# An antibody Fv against a Pullulanibacillus DUF3168 protein

The starting design is an antibody Fv whose heavy chain lies mainly along the target's loops, while its light chain rests against a helical face. The target is a DUF3168 domain-containing protein from Pullulanibacillus, or possibly one domain of it. All structures and binding outcomes here are computed predictions, not measurements.

Target: MSAIVDAFNLVSSEDNPLGFNPDYVFNYFIPDKMPDGTPKEQVSVLVLLTDIQNIPGDYSSNVSHSVEGKVQIQIWYEFTDTSDYETLLRKYMEANGFYMYNSYTDKDPDIEKLYLTAKFNKNTFD

Starting design: VH: EVQLVESGGGLVQPGGSLRLSCAASGYTSSYAAFNWVRQAPGKGLEWVGWIRTRSGKTTYAADFKRRFTFSLDTSKSTAYLQMNSLRAEDTAVYYCAKNPNKTASPPHMMAVWGQGTLVTVSS VL: DIQMTQSPSSLSASVGDRVTITCSASQDTYELLNWYQQKPGKAPKVLIYFADILESGVPSRFSGSGSGTDFTLTISSLQPEDFATYYCQQFYGFPFTFGQGTKVEIK

Predicted structure:
Amino acid sequence: MSAIVDAFNLVSSEDNPLGFNPDYVFNYFIPDKMPDGTPKEQVSVLVLLTDIQNIPGDYSSNVSHSVEGKVQIQIWYEFTDTSDYETLLRKYMEANGFYMYNSYTDKDPDIEKLYLTAKFNKNTFD
Amino acid sequence: EVQLVESGGGLVQPGGSLRLSCAASGYTSSYAAFNWVRQAPGKGLEWVGWIRTRSGKTTYAADFKRRFTFSLDTSKSTAYLQMNSLRAEDTAVYYCAKNPNKTASPPHMMAVWGQGTLVTVSS
Amino acid sequence: DIQMTQSPSSLSASVGDRVTITCSASQDTYELLNWYQQKPGKAPKVLIYFADILESGVPSRFSGSGSGTDFTLTISSLQPEDFATYYCQQFYGFPFTFGQGTKVEIK
């Protein structure tokens, strides 16, 4: 199963210890409105997963072999939210075979939110 | 601020039944978890299980699955614990506990606790 | 089930002492562990979640450490209000399980 599918299932699980709303967790793109009709700009915590595949040649080789996958997880949250999403996400994902190799938090240029970008390798057995 | 209040405890004979209530006041996220934890007199804490507010999904510690049932009335922000076929070893203070009332709230983190309700099972 | 074993079962210490409580898991729990304080006649109160993250409003003299199977709760300078029983609780796997507790008595 691909890394992004596994990561999505972990993060969108109702039992995830981060407490994300599954209706606000998306793969590849964020729709303008959530399943409950809420505009995306009004969502307090919004999660996006993207596939960080290698360059096109490596992408084809990596996809065909699937030994190691890379996934990016981004979390948009309110300036007033003091949660340490980087630490929480890292501890949860590492317990599930993904480990963080890069992360940063920035202010979104278009909306009044912070966002964490975290990049993971899927840990696979030899 | 969220507060939890348990009720429904009391004295019951072995083999009897009792329904406990856990009423939440204040905001409750639709992605919360109501945990039930018990503590026998002079003993430690024991997780009984939980119910998730969105799906109604329940998870029980194995010893309770056959005799205890969780339910939820979302319109009243109240969780219930139905206990059947009670035994003397079920004598305990029963707590309900939930995760923080925050947007992204760890459901596994029991940050809000009620005062507990005592269940005594004796003949 | 994942068994959590605390040590010691009880201890006595003086105000200002450094107190260390350990918790051992029967299998790897990574960092998915919480610590609770319970005073007599009261409900438990969460102190630390994810092994080492201090809950808001909890005094900084409390700290947690460890991962995998071995965890430690430390009180750097014991205060009179720290008289309580302390529990660890894993949340890596169902059922969630608590340690049997460590009772801390102030001399």

Binder residues carry H: or L: for the heavy or light chain, and unprefixed residues belong to the target. Numbering is sequential along each chain, not an antibody scheme. CDR-H2 meets acidic E14, D15 and D23, CDR-H3 covers P17, and L:E31 and L:D52 pair with K91. Each round is compared with the parent sequence, the best design so far.

## The edges of the interface

What happens with H:S55→N/L:Y30→R, where the serine hydrogen-bonds to E14 and the tyrosine packs on A95? The pair is predicted to bind far worse. No reliable pose emerges, and this round cannot separate the mutations.

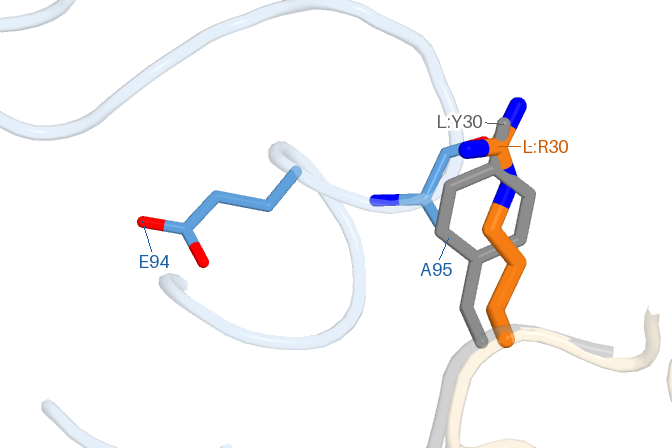
Close-up of L:Y30→R near target E94 and A95, with the old side chain gray, the new one orange and target residues blue. Dashes in these pictures mark polar contacts in a single prediction; the text counts only contacts that most of the models share.

How does H:T103→P fare, replacing a CDR-H3 threonine that rests on S44 and V45? It is predicted to bind better and becomes the parent sequence. The proline keeps only S44, while L:I53 gains L88. Proline may stiffen the loop in a useful shape.

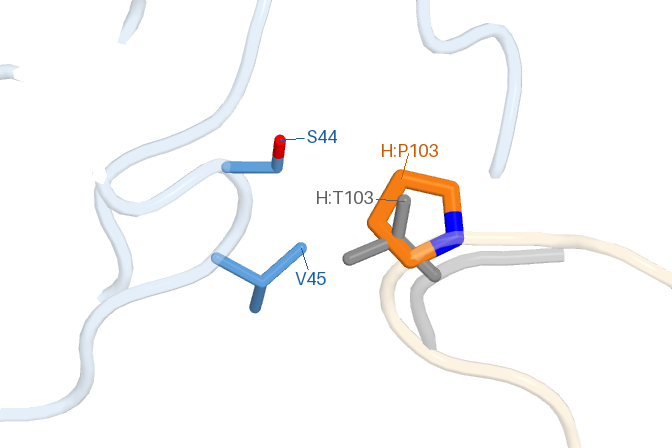
Close-up of H:T103→P with target S44 and V45.

What does H:Y31→R do in CDR-H1, where the ring lies against N21 and P22? Predicted binding is about the same, so the tyrosine stays. Arginine still touches N21 and hydrogen-bonds to the G19 backbone, while L:F91 loses P17. The gains and losses may cancel.

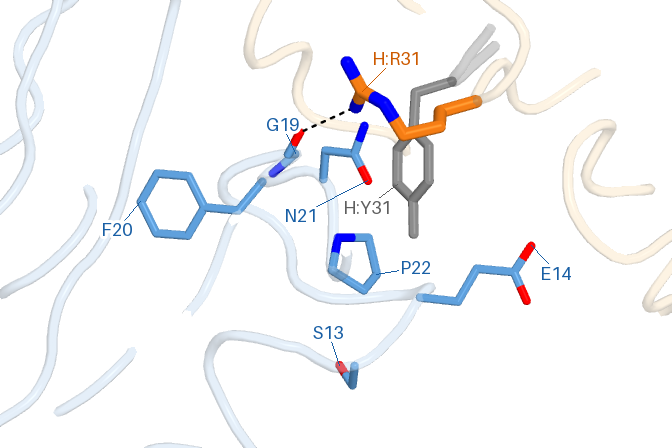
Close-up of H:Y31→R with target G19, N21, P22 and their neighbors.

## Around P17 and the helix

In CDR-L2, L:F50 packs on P17, L88 and K91 and hydrogen-bonds to K91 through its backbone. What follows from L:F50→L? The calculation disfavors it. Leucine keeps the helix contacts but loses P17, and H:A104 loses F20. Despite new hydrogen bonds elsewhere, the smaller side chain seems less able to bridge loop and helix.

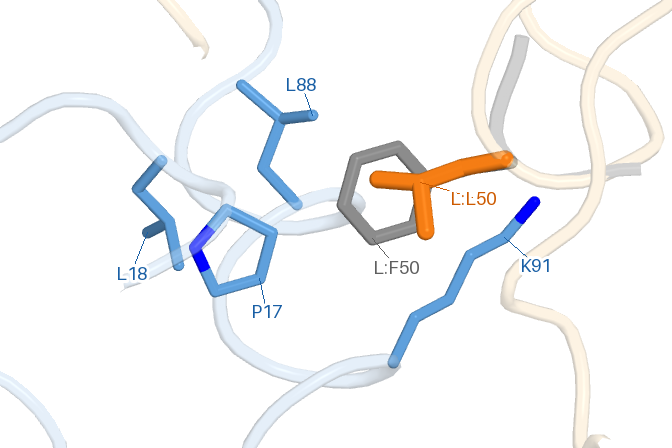
Close-up of L:F50→L with target P17, L18, L88 and K91.

What about L:F91→M, at a CDR-L3 ring that sits on P17? This is a much poorer predicted binder. Methionine makes no lasting contact, and L:Y30 and L:E31 lose their packing on the helix. A flexible chain probably supports the target's proline less well than a flat ring.

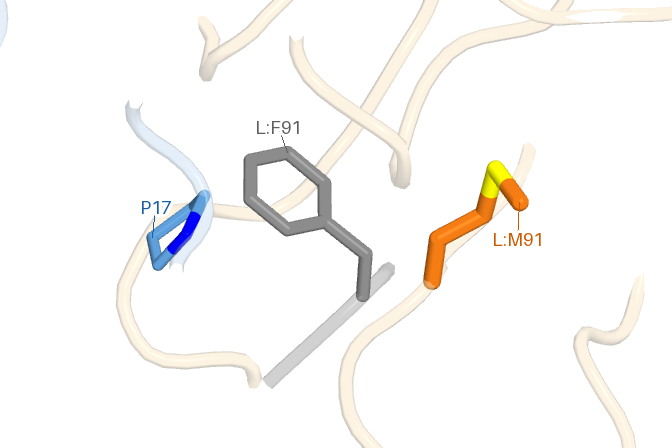
Close-up of L:F91→M with target P17.

H:P107 packs on N16 and P17, and L:Y30 on A95. How does H:P107→F/L:Y30→V turn out? It is strongly disfavored by the calculation, and no dependable pose is found. Phenylalanine might crowd the target loop, but either mutation could be responsible.

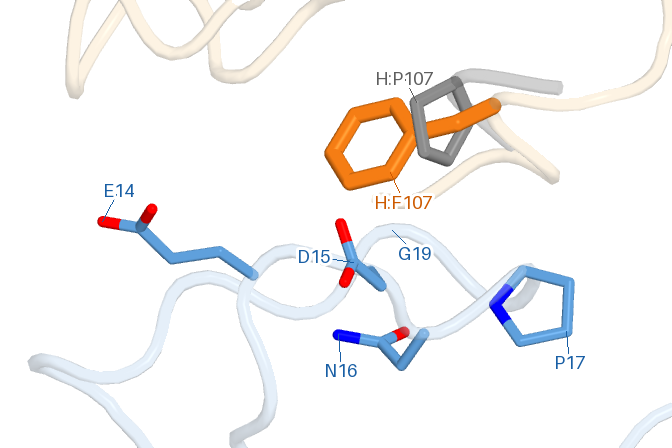
Close-up of H:P107→F with the target loop around N16 and P17.

What comes of H:Y31→R/H:A104→Y, where the tyrosine touches N21 and P22 and the alanine touches F20, V45 and Y85? The pair is predicted to bind far more weakly, with no trustworthy pose. Since the arginine alone changes little, suspicion falls on the new tyrosine, which may be too bulky or polar for this largely hydrophobic patch.

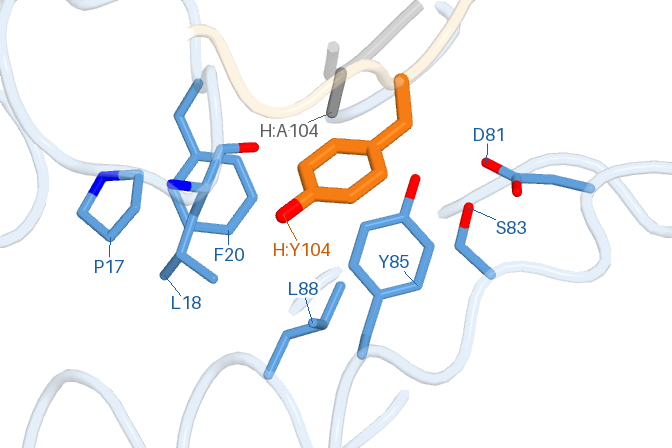
Close-up of H:A104→Y with target L18, F20, Y85 and nearby residues.

L:I53 lies on T87 and L88, and L:F91 on P17. What is the effect of L:I53→V/L:F91→Y? It is expected to hurt badly. Valine loses T87, and although tyrosine keeps P17, H:P107 slips from N16 and P17 toward D15. Either the shorter side chain or the added hydroxyl could be shifting the fit.

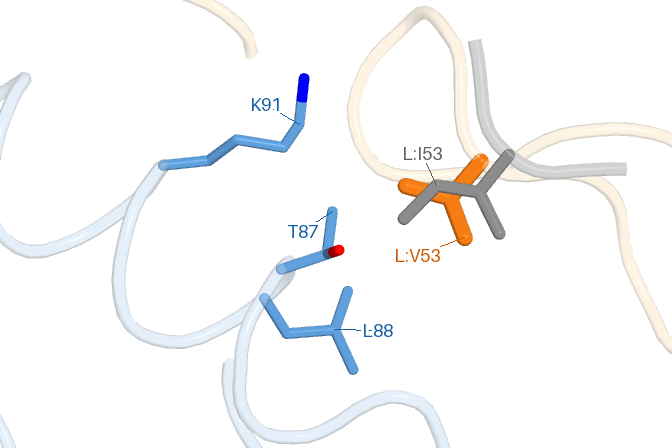
Close-up of L:I53→V with target T87, L88 and K91.

H:P106 only grazes P17, L18 and G19. Where does H:P106→N lead? The prediction hardly moves, and the parent sequence stands. Asparagine packs on P17 and makes a backbone hydrogen bond to it, but L:I53 loses L88, so the exchange appears to be even.

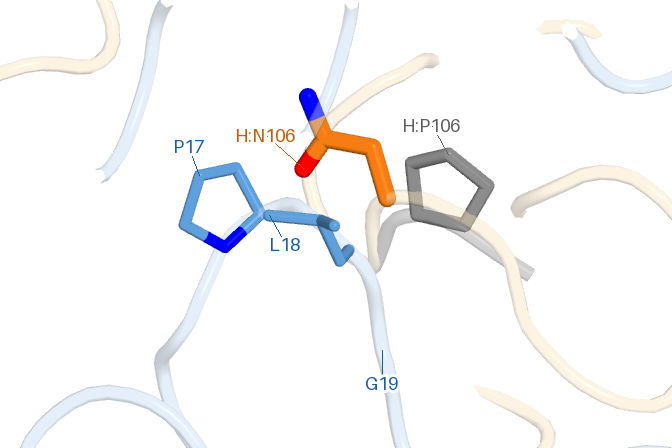
Close-up of H:P106→N with target P17, L18 and G19.

What does the calculation make of L:D52→Y, at an aspartate that forms a salt bridge with K91? The variant is predicted to bind much worse and has no convincing pose. Tyrosine removes the charge and adds bulk, so the lost ion pair is a likely cause, though crowding may contribute.

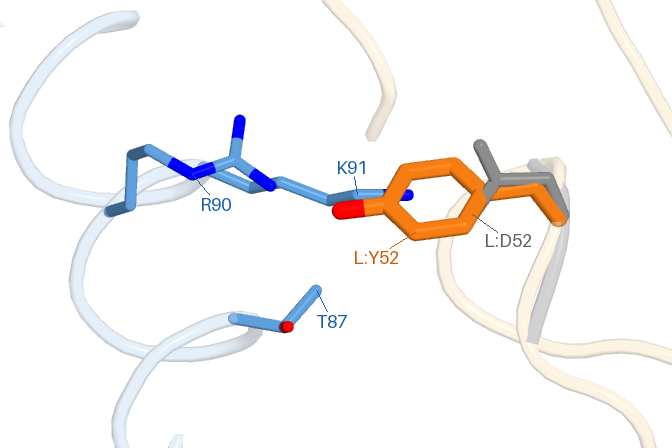
Close-up of L:D52→Y, with the variant laid onto the earlier design's pose beside target T87, R90 and K91.

## The middle of CDR-H3

How does H:P106→L do, at the same proline that skims P17, L18 and G19? It is predicted to bind more tightly and joins H:P103 in the parent sequence. Leucine packs on L18 and H:S105 hydrogen-bonds to the G19 backbone, although H:R52 loses its D15 salt bridge and H:A104 loses F20 and V45. Asparagine brings no predicted gain here, so hydrophobic packing probably matters more than simply removing proline.

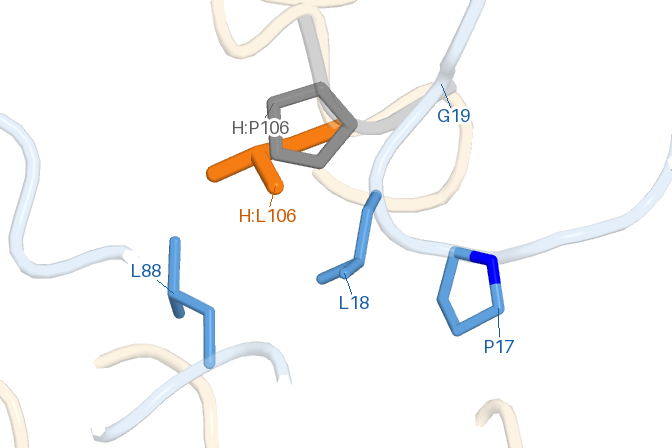
Close-up of H:P106→L with target P17, L18, G19 and L88.

Next door, H:P107 now rests on P17 and G19. What happens with H:P107→A? The result is a poorer predicted binder. Alanine keeps P17 and adds a backbone hydrogen bond to it, but H:L106 comes off L18. The proline may hold its neighbor in position.

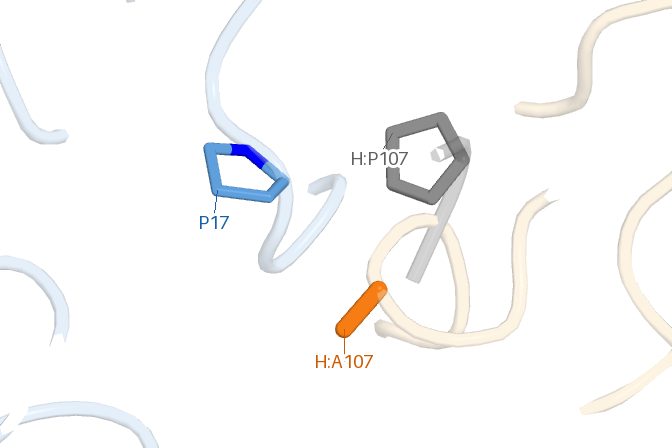
Close-up of H:P107→A at target P17, with the old binder laid onto the new pose.

H:A104 now touches only Y85, and L:Y30 still packs on A95. What results from H:A104→L/L:Y30→G? The calculation favors the pair, and both mutations enter the parent sequence. Leucine reaches L18, F20, S83 and Y85, while glycine scarcely meets A95. H:S105 and H:L106 form backbone hydrogen bonds with L18, and H:R54 trades D23 for E14. Leucine plausibly fills the patch without tyrosine's bulk or hydroxyl, but neither mutation is tested alone.

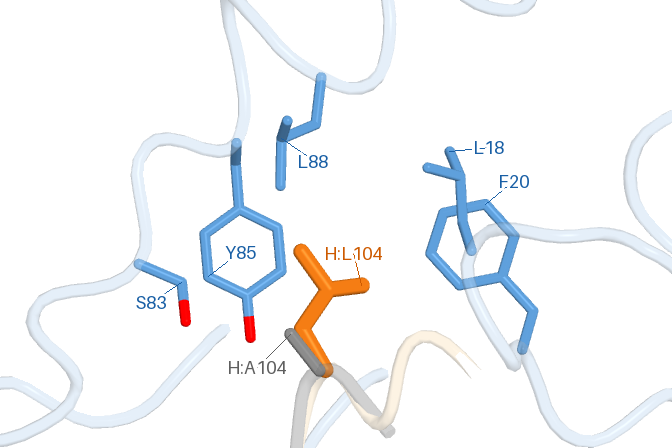
Close-up of H:A104→L with target L18, F20, S83, Y85 and L88.

## The light chain on the helical face

In CDR-L1, L:L32 packs on Y92 and A95. How does L:L32→H fare? It is predicted to bind far more weakly. Histidine only brushes the target, and polar contacts regained by the heavy chain apparently do not compensate. A polar ring probably suits this surface less well than leucine.

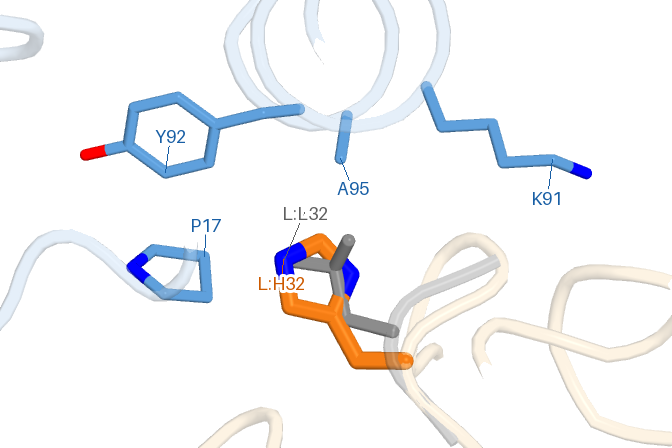
Close-up of L:L32→H with target P17, K91, Y92 and A95.

L:G30 makes little contact with A95. What does L:G30→R do? It is expected to hurt greatly, and no reliable pose remains. Acidic E94 is nearby, yet both variants with arginine here are strongly disfavored. The contacts do not explain why.

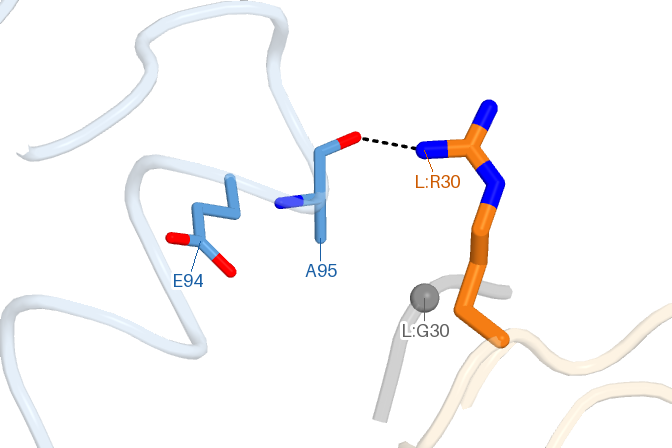
Close-up of L:G30→R near target E94 and A95.

L:F50 now spans L18, L88 and K91, and L:Y92 lies on A95. What follows from L:F50→L/L:Y92→Q? The pair is a far poorer predicted binder. Leucine loses L18, glutamine only grazes A95 and N96, and both CDR-H3 backbone hydrogen bonds to L18 disappear. This echoes the earlier loss of loop contact with L:F50→L, though the glutamine's share is unknown.

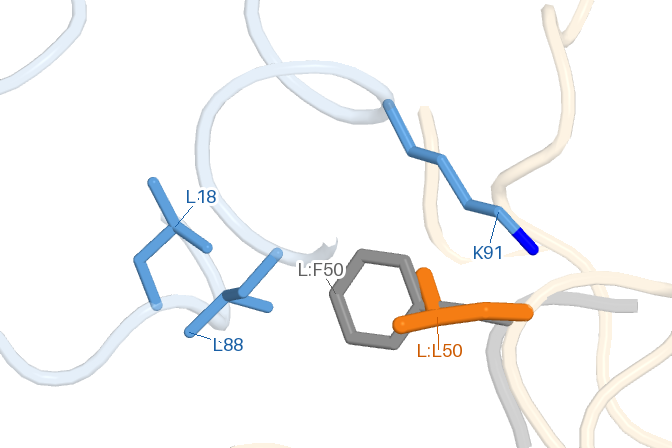
Close-up of L:F50→L with target L18, L88 and K91.

## What this target wants

The best design carries H:T103→P/H:A104→L/H:P106→L/L:Y30→G. It is predicted to bind far better than the start, with a confidently modeled interface.

Final design: VH: EVQLVESGGGLVQPGGSLRLSCAASGYTSSYAAFNWVRQAPGKGLEWVGWIRTRSGKTTYAADFKRRFTFSLDTSKSTAYLQMNSLRAEDTAVYYCAKNPNKPLSLPHMMAVWGQGTLVTVSS VL: DIQMTQSPSSLSASVGDRVTITCSASQDTGELLNWYQQKPGKAPKVLIYFADILESGVPSRFSGSGSGTDFTLTISSLQPEDFATYYCQQFYGFPFTFGQGTKVEIK

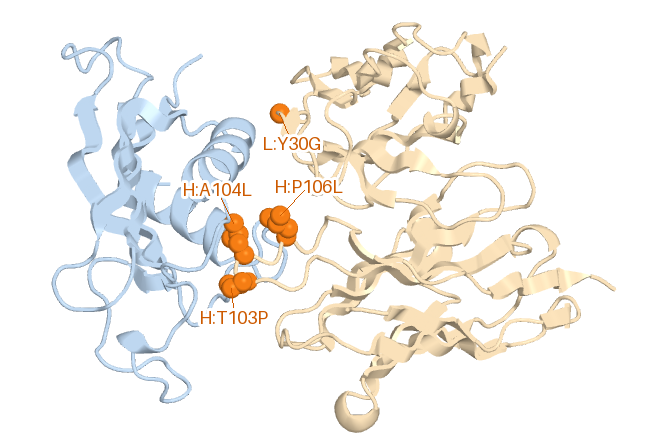
The whole final complex, with the target pale blue, the binder pale orange and side chains that differ from the start as orange spheres.

The predictions favor hydrophobic coverage where the target's P17–F20 loop meets Y85 and L88. In CDR-H3, that means leucine at H:106, probably leucine at H:104, and prolines at H:103 and H:107, with backbone hydrogen bonds to L18. In the light chain, they favor phenylalanine at L:50 to bridge loop and helix, phenylalanine at L:91 on P17, leucine at L:32 on Y92 and A95, and aspartate at L:52 facing K91. CDR-H2 keeps polar contacts with E14, though their importance is never isolated.

The predictions argue against arginine at L:30, histidine at L:32, tyrosine at L:52 and probably H:104, and replacing the rings at L:50 and L:91 with nonaromatic side chains. An added hydrogen bond does not by itself improve predicted binding, particularly when packing on P17 or L18 is lost.